A binder for this site has to cover the exposed strands of a small domain where nonpolar side chains lie among hydroxyls and charges of both signs. Burying the nonpolar groups is generally favorable, but each polar group covered loses water and needs a partner in exchange. The target is a PilZ domain-containing protein from Nitrobacteraceae, and the binder is a nanobody. All structures and binding outcomes described here come from computation, not measurement.

Target sequence: MSEHRIAPRKRVFKAGTIEFGGGGIDCTVRNLSDTGAALSVESPAGIPSEFNLVVVSDQISRMCRVVWRKENRIGITFD

Starting nanobody: QVQLQESGGGLVQPGGSLRLSCAASGTSVSIHLMGWYRQAPGKERELVASIFRSGSTDYAESVEGRFTISRDNVKNTLYLQMNSLKPEDTAMYYCRDDRLNSWGQGTQVTVSS

Residues are numbered sequentially along each chain, without an antibody numbering scheme. At the start, the nanobody's CDR1 meets target D26 through L33. In CDR2, F52 rests against target C27, V41 and E42, while R53 and S54 also engage E42, and D58 and Y59 reach target R30. Framework residues L47, A60 and E61 cover the target's R11, F13 and K14. Each round mutates the incumbent, the best design so far, and is compared with it.

Round 1 combines L33V in CDR1 with R53F in CDR2, and predicted affinity falls sharply. L33 lies against target D26 and makes a backbone hydrogen bond to it, while R53 forms a salt bridge with target E42. The variant has no reliable modelled placement, so its contacts are unknown. Shortening one side chain and removing the other's charge could both contribute.

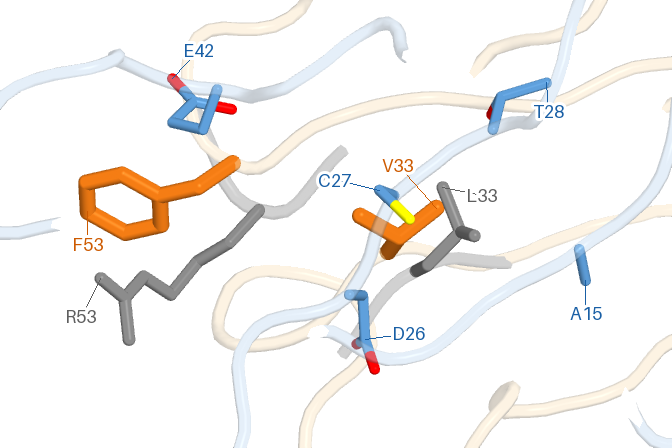
L33V and R53F near target D26 and E42, with old side chains in gray, new ones in orange and target residues in blue. Dashes in these pictures mark polar contacts in a single prediction; the discussion ignores those that don't recur across predictions.

Round 2 tries F52Y, which lowers predicted affinity. The added hydroxyl brings hydrogen bonds to target T28 and the backbone of target S40, but the ring leaves C27, and nanobody E61 no longer lies against target R11. New hydrogen bonds need not be a net gain: these may not repay the loss of water and nonpolar contact.

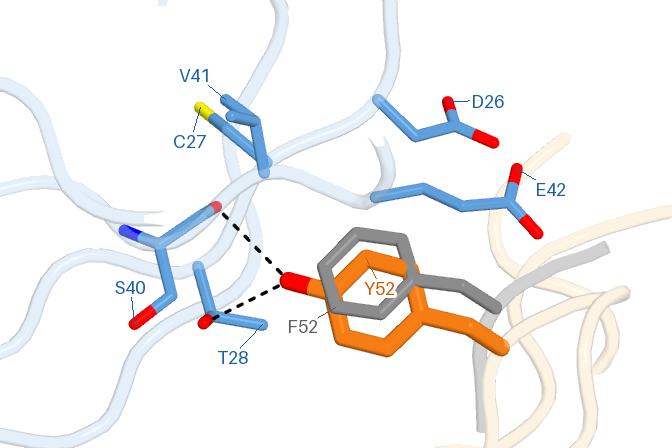
F52Y among target C27, T28, S40, V41 and E42.

In round 3, D58A joins D98F in CDR3, and predicted affinity falls steeply. D58 touches target F13, hydrogen-bonds to T28 and S40, and forms a salt bridge with R30, whereas D98 only grazes target A15. No dependable complex emerges. Alanine cannot supply those polar bonds, making it the likelier culprit, though the pair leaves this unproven.

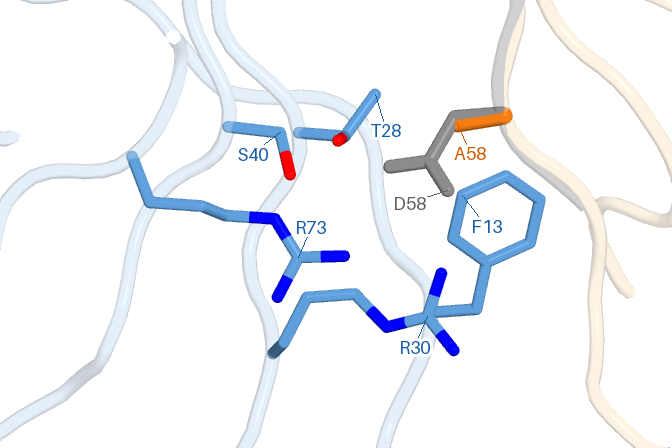
D58A near target F13, T28, R30 and S40, with the variant overlaid on the earlier design's position.

Round 4 makes Y59G in CDR2. Predicted affinity rises, and this variant becomes the incumbent. Both residues hydrogen-bond to target R30 through the backbone, so the tyrosine ring is dispensable for that bond. The contacts at this position do not explain the gain.

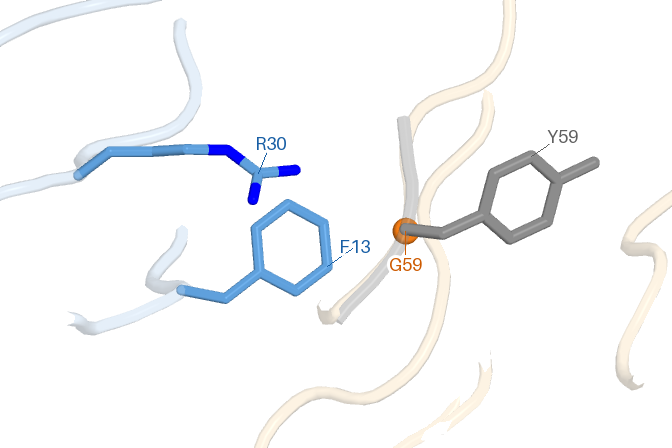
Y59G beside target F13 and R30.

With F52K and D98G in round 5, predicted affinity drops a long way. In the incumbent, F52 fits against target D26, C27, V41 and E42, and D98 rests on target A15. The variant cannot be placed with confidence. Despite the nearby acids, lysine may be a poor substitute for a flat ring, and glycine may also loosen CDR3.

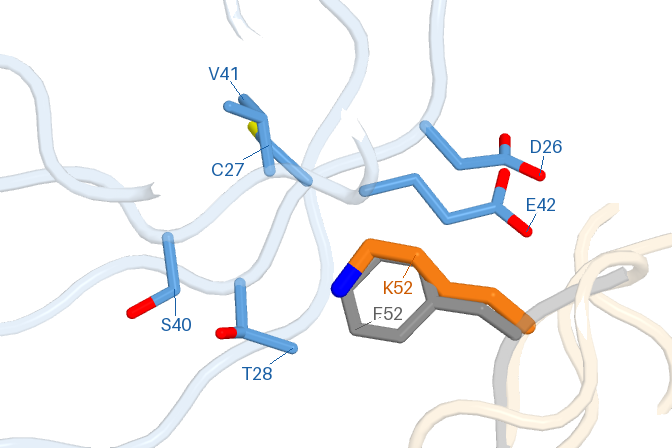
F52K near target D26, C27, V41 and E42, with the variant superimposed on the earlier design's position.

Round 6 pairs R53N with D98F, and predicted affinity falls heavily. N53 makes a backbone hydrogen bond to target E42, which R53 now scarcely reaches, and F98 spreads from target A15 onto D26 and T28. New contacts appear elsewhere too, but nanobody L33 and L47 both leave A15, and L33 loses its bond to D26. The new ring may be crowding out existing contacts.

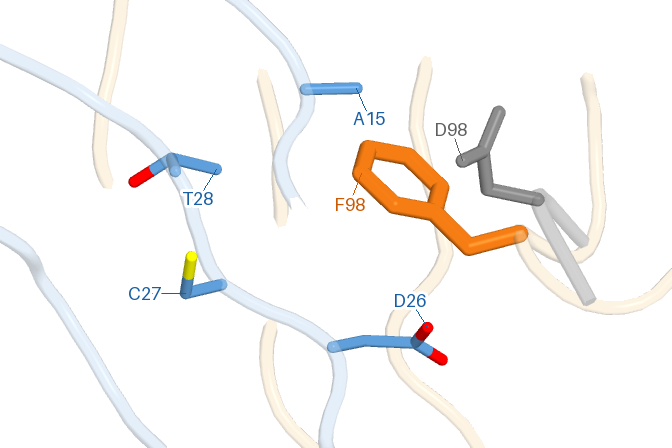
D98F near target A15, D26 and T28, with the old binder overlaid on the new arrangement.

Round 7 brings L33M and, in CDR2, S56R. Predicted affinity rises, and both are carried forward. M33 keeps leucine's contacts with target A15 and D26 and extends to C27 and T28, as suits a longer, flexible side chain. Where S56 has no stable contact, R56 hydrogen-bonds to the backbone of target V41 and lies against N72. Nanobody F52 gives up D26. Either mutation, or both, could account for the gain.

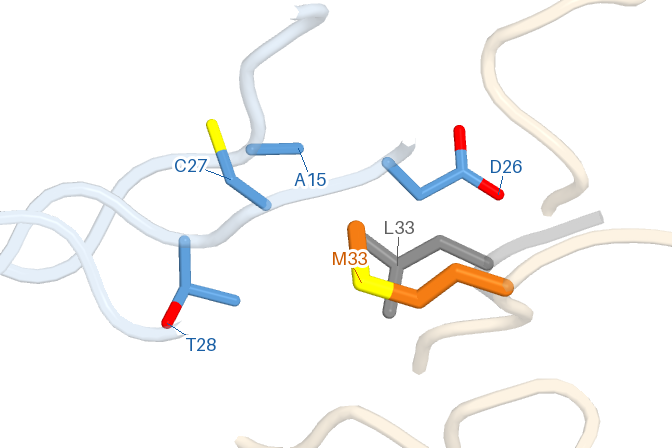
L33M against target A15, D26, C27 and T28.

Round 8 tests D58F alone, and predicted affinity falls sharply, with no trustworthy placement for the variant. Target F13 might seem to invite another ring, but phenylalanine cannot replace aspartate's bonds to target T28, S40 and R30. This points to a need for polar groups at position 58, limited room, or both.

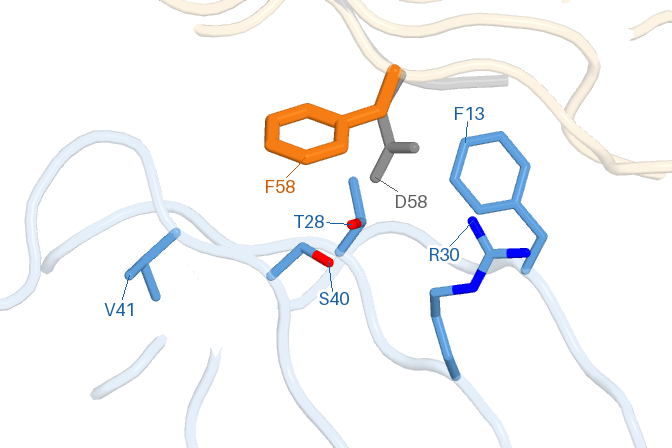
D58F near target F13, T28, R30 and S40.

For round 9, the CDR2 mutations are S50N and G59Y, and predicted affinity falls. N50 forms a hydrogen bond to target T28, which serine hardly touches, while nanobody M33 and D58 both lose hold of T28. Y59 also lacks glycine's backbone bond to target R30. Asparagine may be competing for an occupied partner, although round 4 makes tyrosine a suspect too.

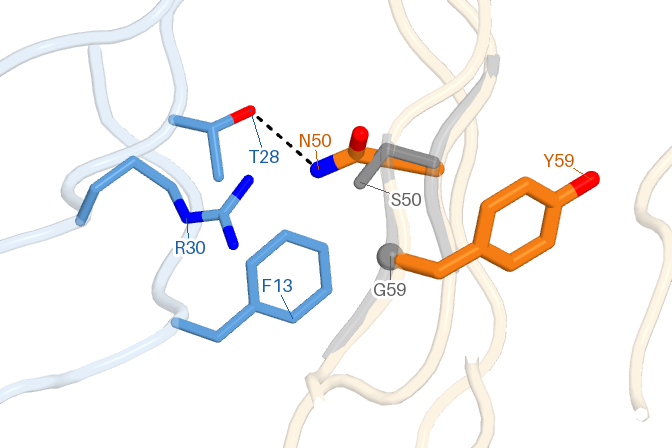
G59Y and S50N near target F13, T28 and R30.

Round 10 combines R53V with D58Y. The fall in predicted affinity is large, and the modelled complex is too uncertain to read. R53 has little contact with target E42 to lose, whereas D58 is bonded to target T28, S40 and R30. The result echoes round 8, suggesting that a hydroxyl does not make a ring acceptable here, though valine may share the blame.

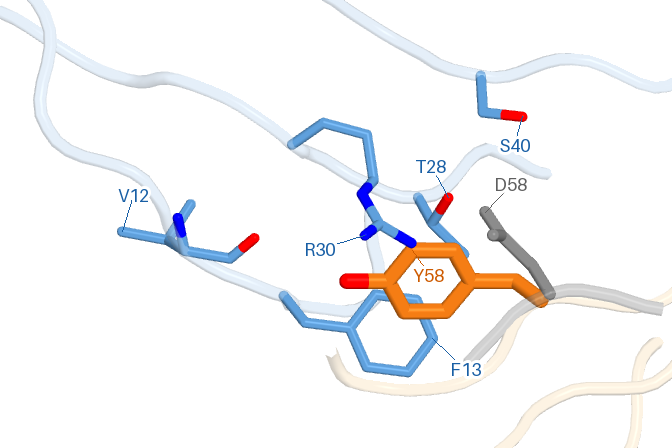
D58Y near target F13, T28, R30 and S40, with the variant overlaid on the earlier design's position.

F52L and G59S, in round 11, send predicted affinity steeply down. L52 retains target E42 but loses C27 and V41, and S59 lacks the backbone bond to target R30. Nanobody D58 also loses its bonds to target T28 and S40, and M33 leaves T28. Hydrophobicity alone may be insufficient at 52, with the ring's shape helping to seat its neighbors, but serine's part cannot be separated.

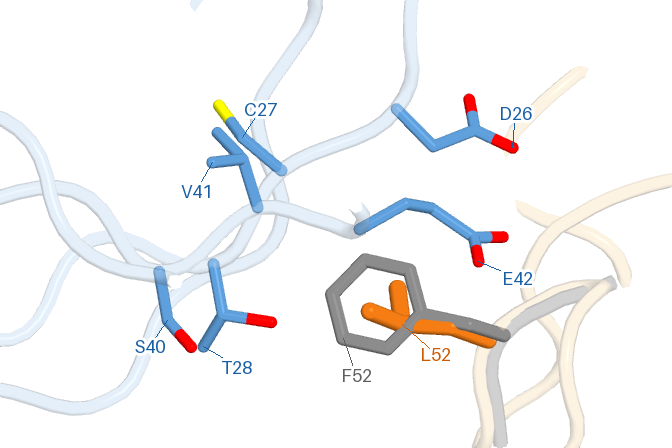
F52L near target C27, V41 and E42.

Round 12 tries D58Q, and predicted affinity holds about steady, so the incumbent stays. Glutamine keeps the contact with target F13 and hydrogen-bonds to T28, S40 and R30, although the salt bridge disappears, as does nanobody G59's bond to R30. Negative charge therefore appears optional, provided the side chain can satisfy these polar partners.

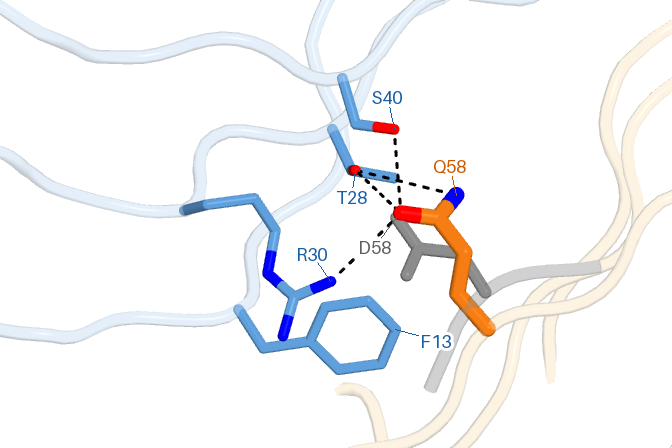
D58Q among target F13, T28, R30 and S40.

In round 13, S54K and G59H raise predicted affinity, and both enter the incumbent. K54 keeps the backbone bond to target E42 and trades serine's side-chain hydrogen bond for close contact. H59 preserves the backbone bond to target R30. Nanobody G55 and R56 gain backbone bonds to E42, and F52 regains target D26. The loop may be settling better around the glutamate; lysine's charge could help, but it forms no salt bridge, and neither mutation is tested alone.

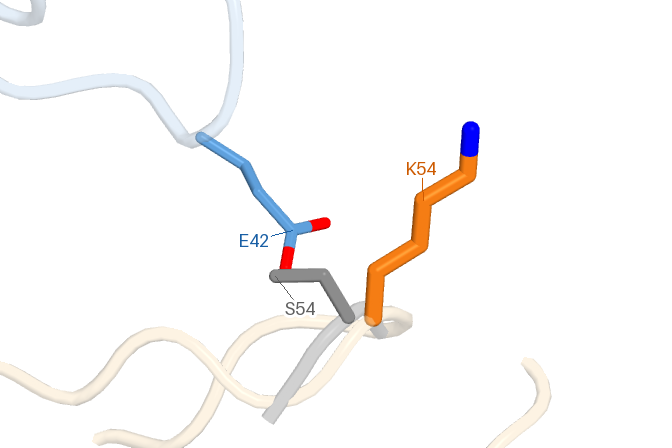
S54K beside target E42.

Round 14 makes R53H and D98W, and predicted affinity falls markedly. H53 keeps the backbone bond that R53 now makes to target E42, and W98 retains target A15 while adding G16. These contacts do not explain so large a loss.

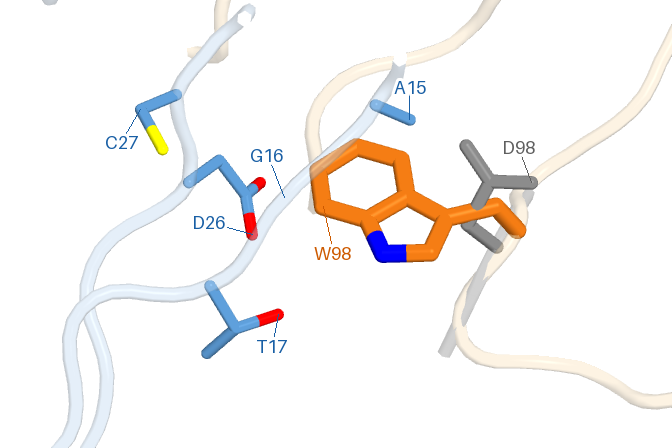
D98W near target A15, G16 and D26.

Predicted affinity also falls with M33T and H59Y in round 15. T33 hydrogen-bonds to target D26 and lies against it, but lacks methionine's reach to A15, C27 and T28. Nanobody R99 loses its salt bridge with D26 as well. Y59 keeps the backbone bond to target R30, so the visible losses cluster around 33, though tyrosine at 59 has already fared poorly.

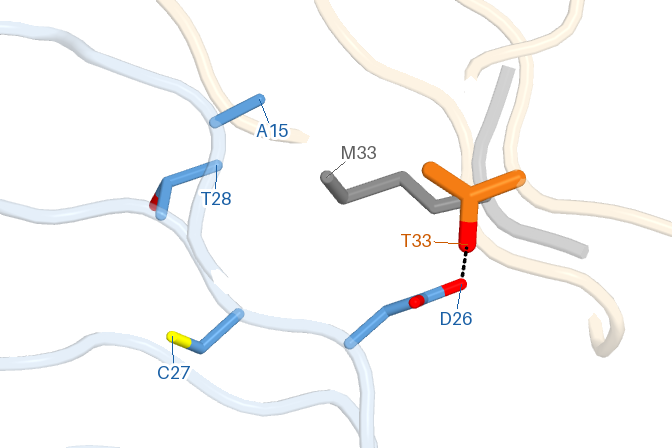
M33T near target A15, D26, C27 and T28.

Round 16 joins M33A to D58I. Predicted affinity plunges, and no credible complex is found. Alanine is too short to span target A15, D26, C27 and T28 as methionine does, and isoleucine offers no polar group to target T28, S40 or R30. Either could be enough.

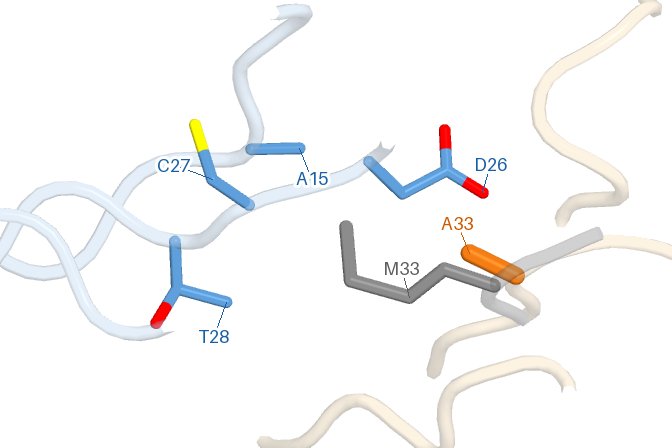
M33A near target A15, D26, C27 and T28, with the variant superimposed on the earlier design's position.

D58S and H59R make up round 17, where predicted affinity falls sharply. S58 still touches target F13 and hydrogen-bonds to R30, but the salt bridge and the bonds to T28 and S40 are gone. R59 keeps the backbone bond to R30, and nanobody R56 adds one to the backbone of target E42. Serine is probably too short to bridge aspartate's partners, and arginine near R30 may add repulsion.

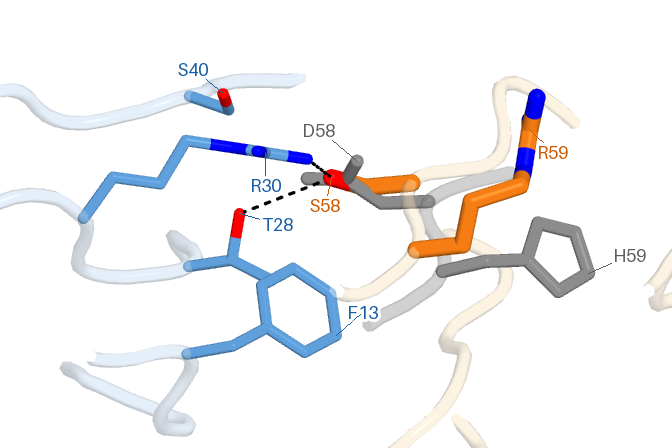
D58S and H59R near target F13, T28, R30 and S40.

Round 18 combines F52Q with D58Y, and predicted affinity drops steeply, leaving no reliable placement. Glutamine replaces the ring resting on target D26, C27, V41 and E42, while tyrosine replaces the carboxylate bonded to target T28, S40 and R30. Both resemble earlier unfavorable changes, and their shares cannot be separated.

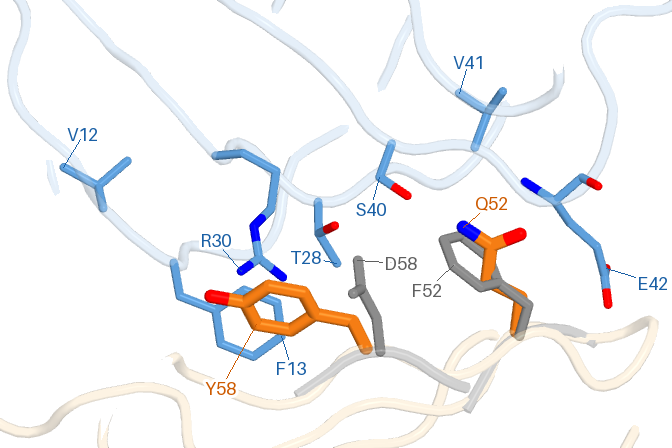
F52Q and D58Y near target T28, R30, S40, V41 and E42, with the variant overlaid on the earlier design's position.

The best design overall is the incumbent from round 13, carrying L33M, S54K, S56R and Y59H relative to the start. Its predicted affinity is far higher than the starting nanobody's, and its interface is modelled with confidence.

Final nanobody: QVQLQESGGGLVQPGGSLRLSCAASGTSVSIHMMGWYRQAPGKERELVASIFRKGRTDHAESVEGRFTISRDNVKNTLYLQMNSLKPEDTAMYYCRDDRLNSWGQGTQVTVSS

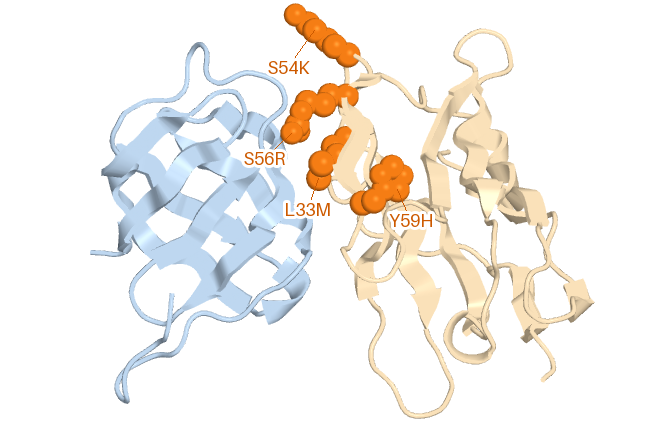
The whole final complex, with the target in pale blue, the binder in pale orange and side chains that differ from the start as orange spheres.

The predictions favor an interface built around nanobody positions 52 and 58. At 52 they favor phenylalanine, lying against target C27, V41 and E42; even an added hydroxyl is costly. At 58 they favor a polar side chain able to reach target T28, S40 and R30 together, with aspartate and glutamine about equal.

Around these, the favored design has a long, flexible methionine at 33 spanning target A15 and D26 to T28, and lysine at 54 and arginine at 56 in a loop whose backbone holds target E42. That evidence comes from paired mutations. Position 59 binds target R30 through its backbone and accommodates glycine or histidine. The framework contacts with target R11 and F13, and nanobody R99's salt bridge with target D26, are present but never directly tested.

The predictions argue against aromatic, nonpolar or very short side chains at 58, against replacing the ring at 52, and against tyrosine at 59. More tentatively, they discourage shortening 33 or replacing R53 or D98, changes seen only in unfavorable pairs. Above all, they warn against gaining a new contact at the expense of those that neighboring residues already make.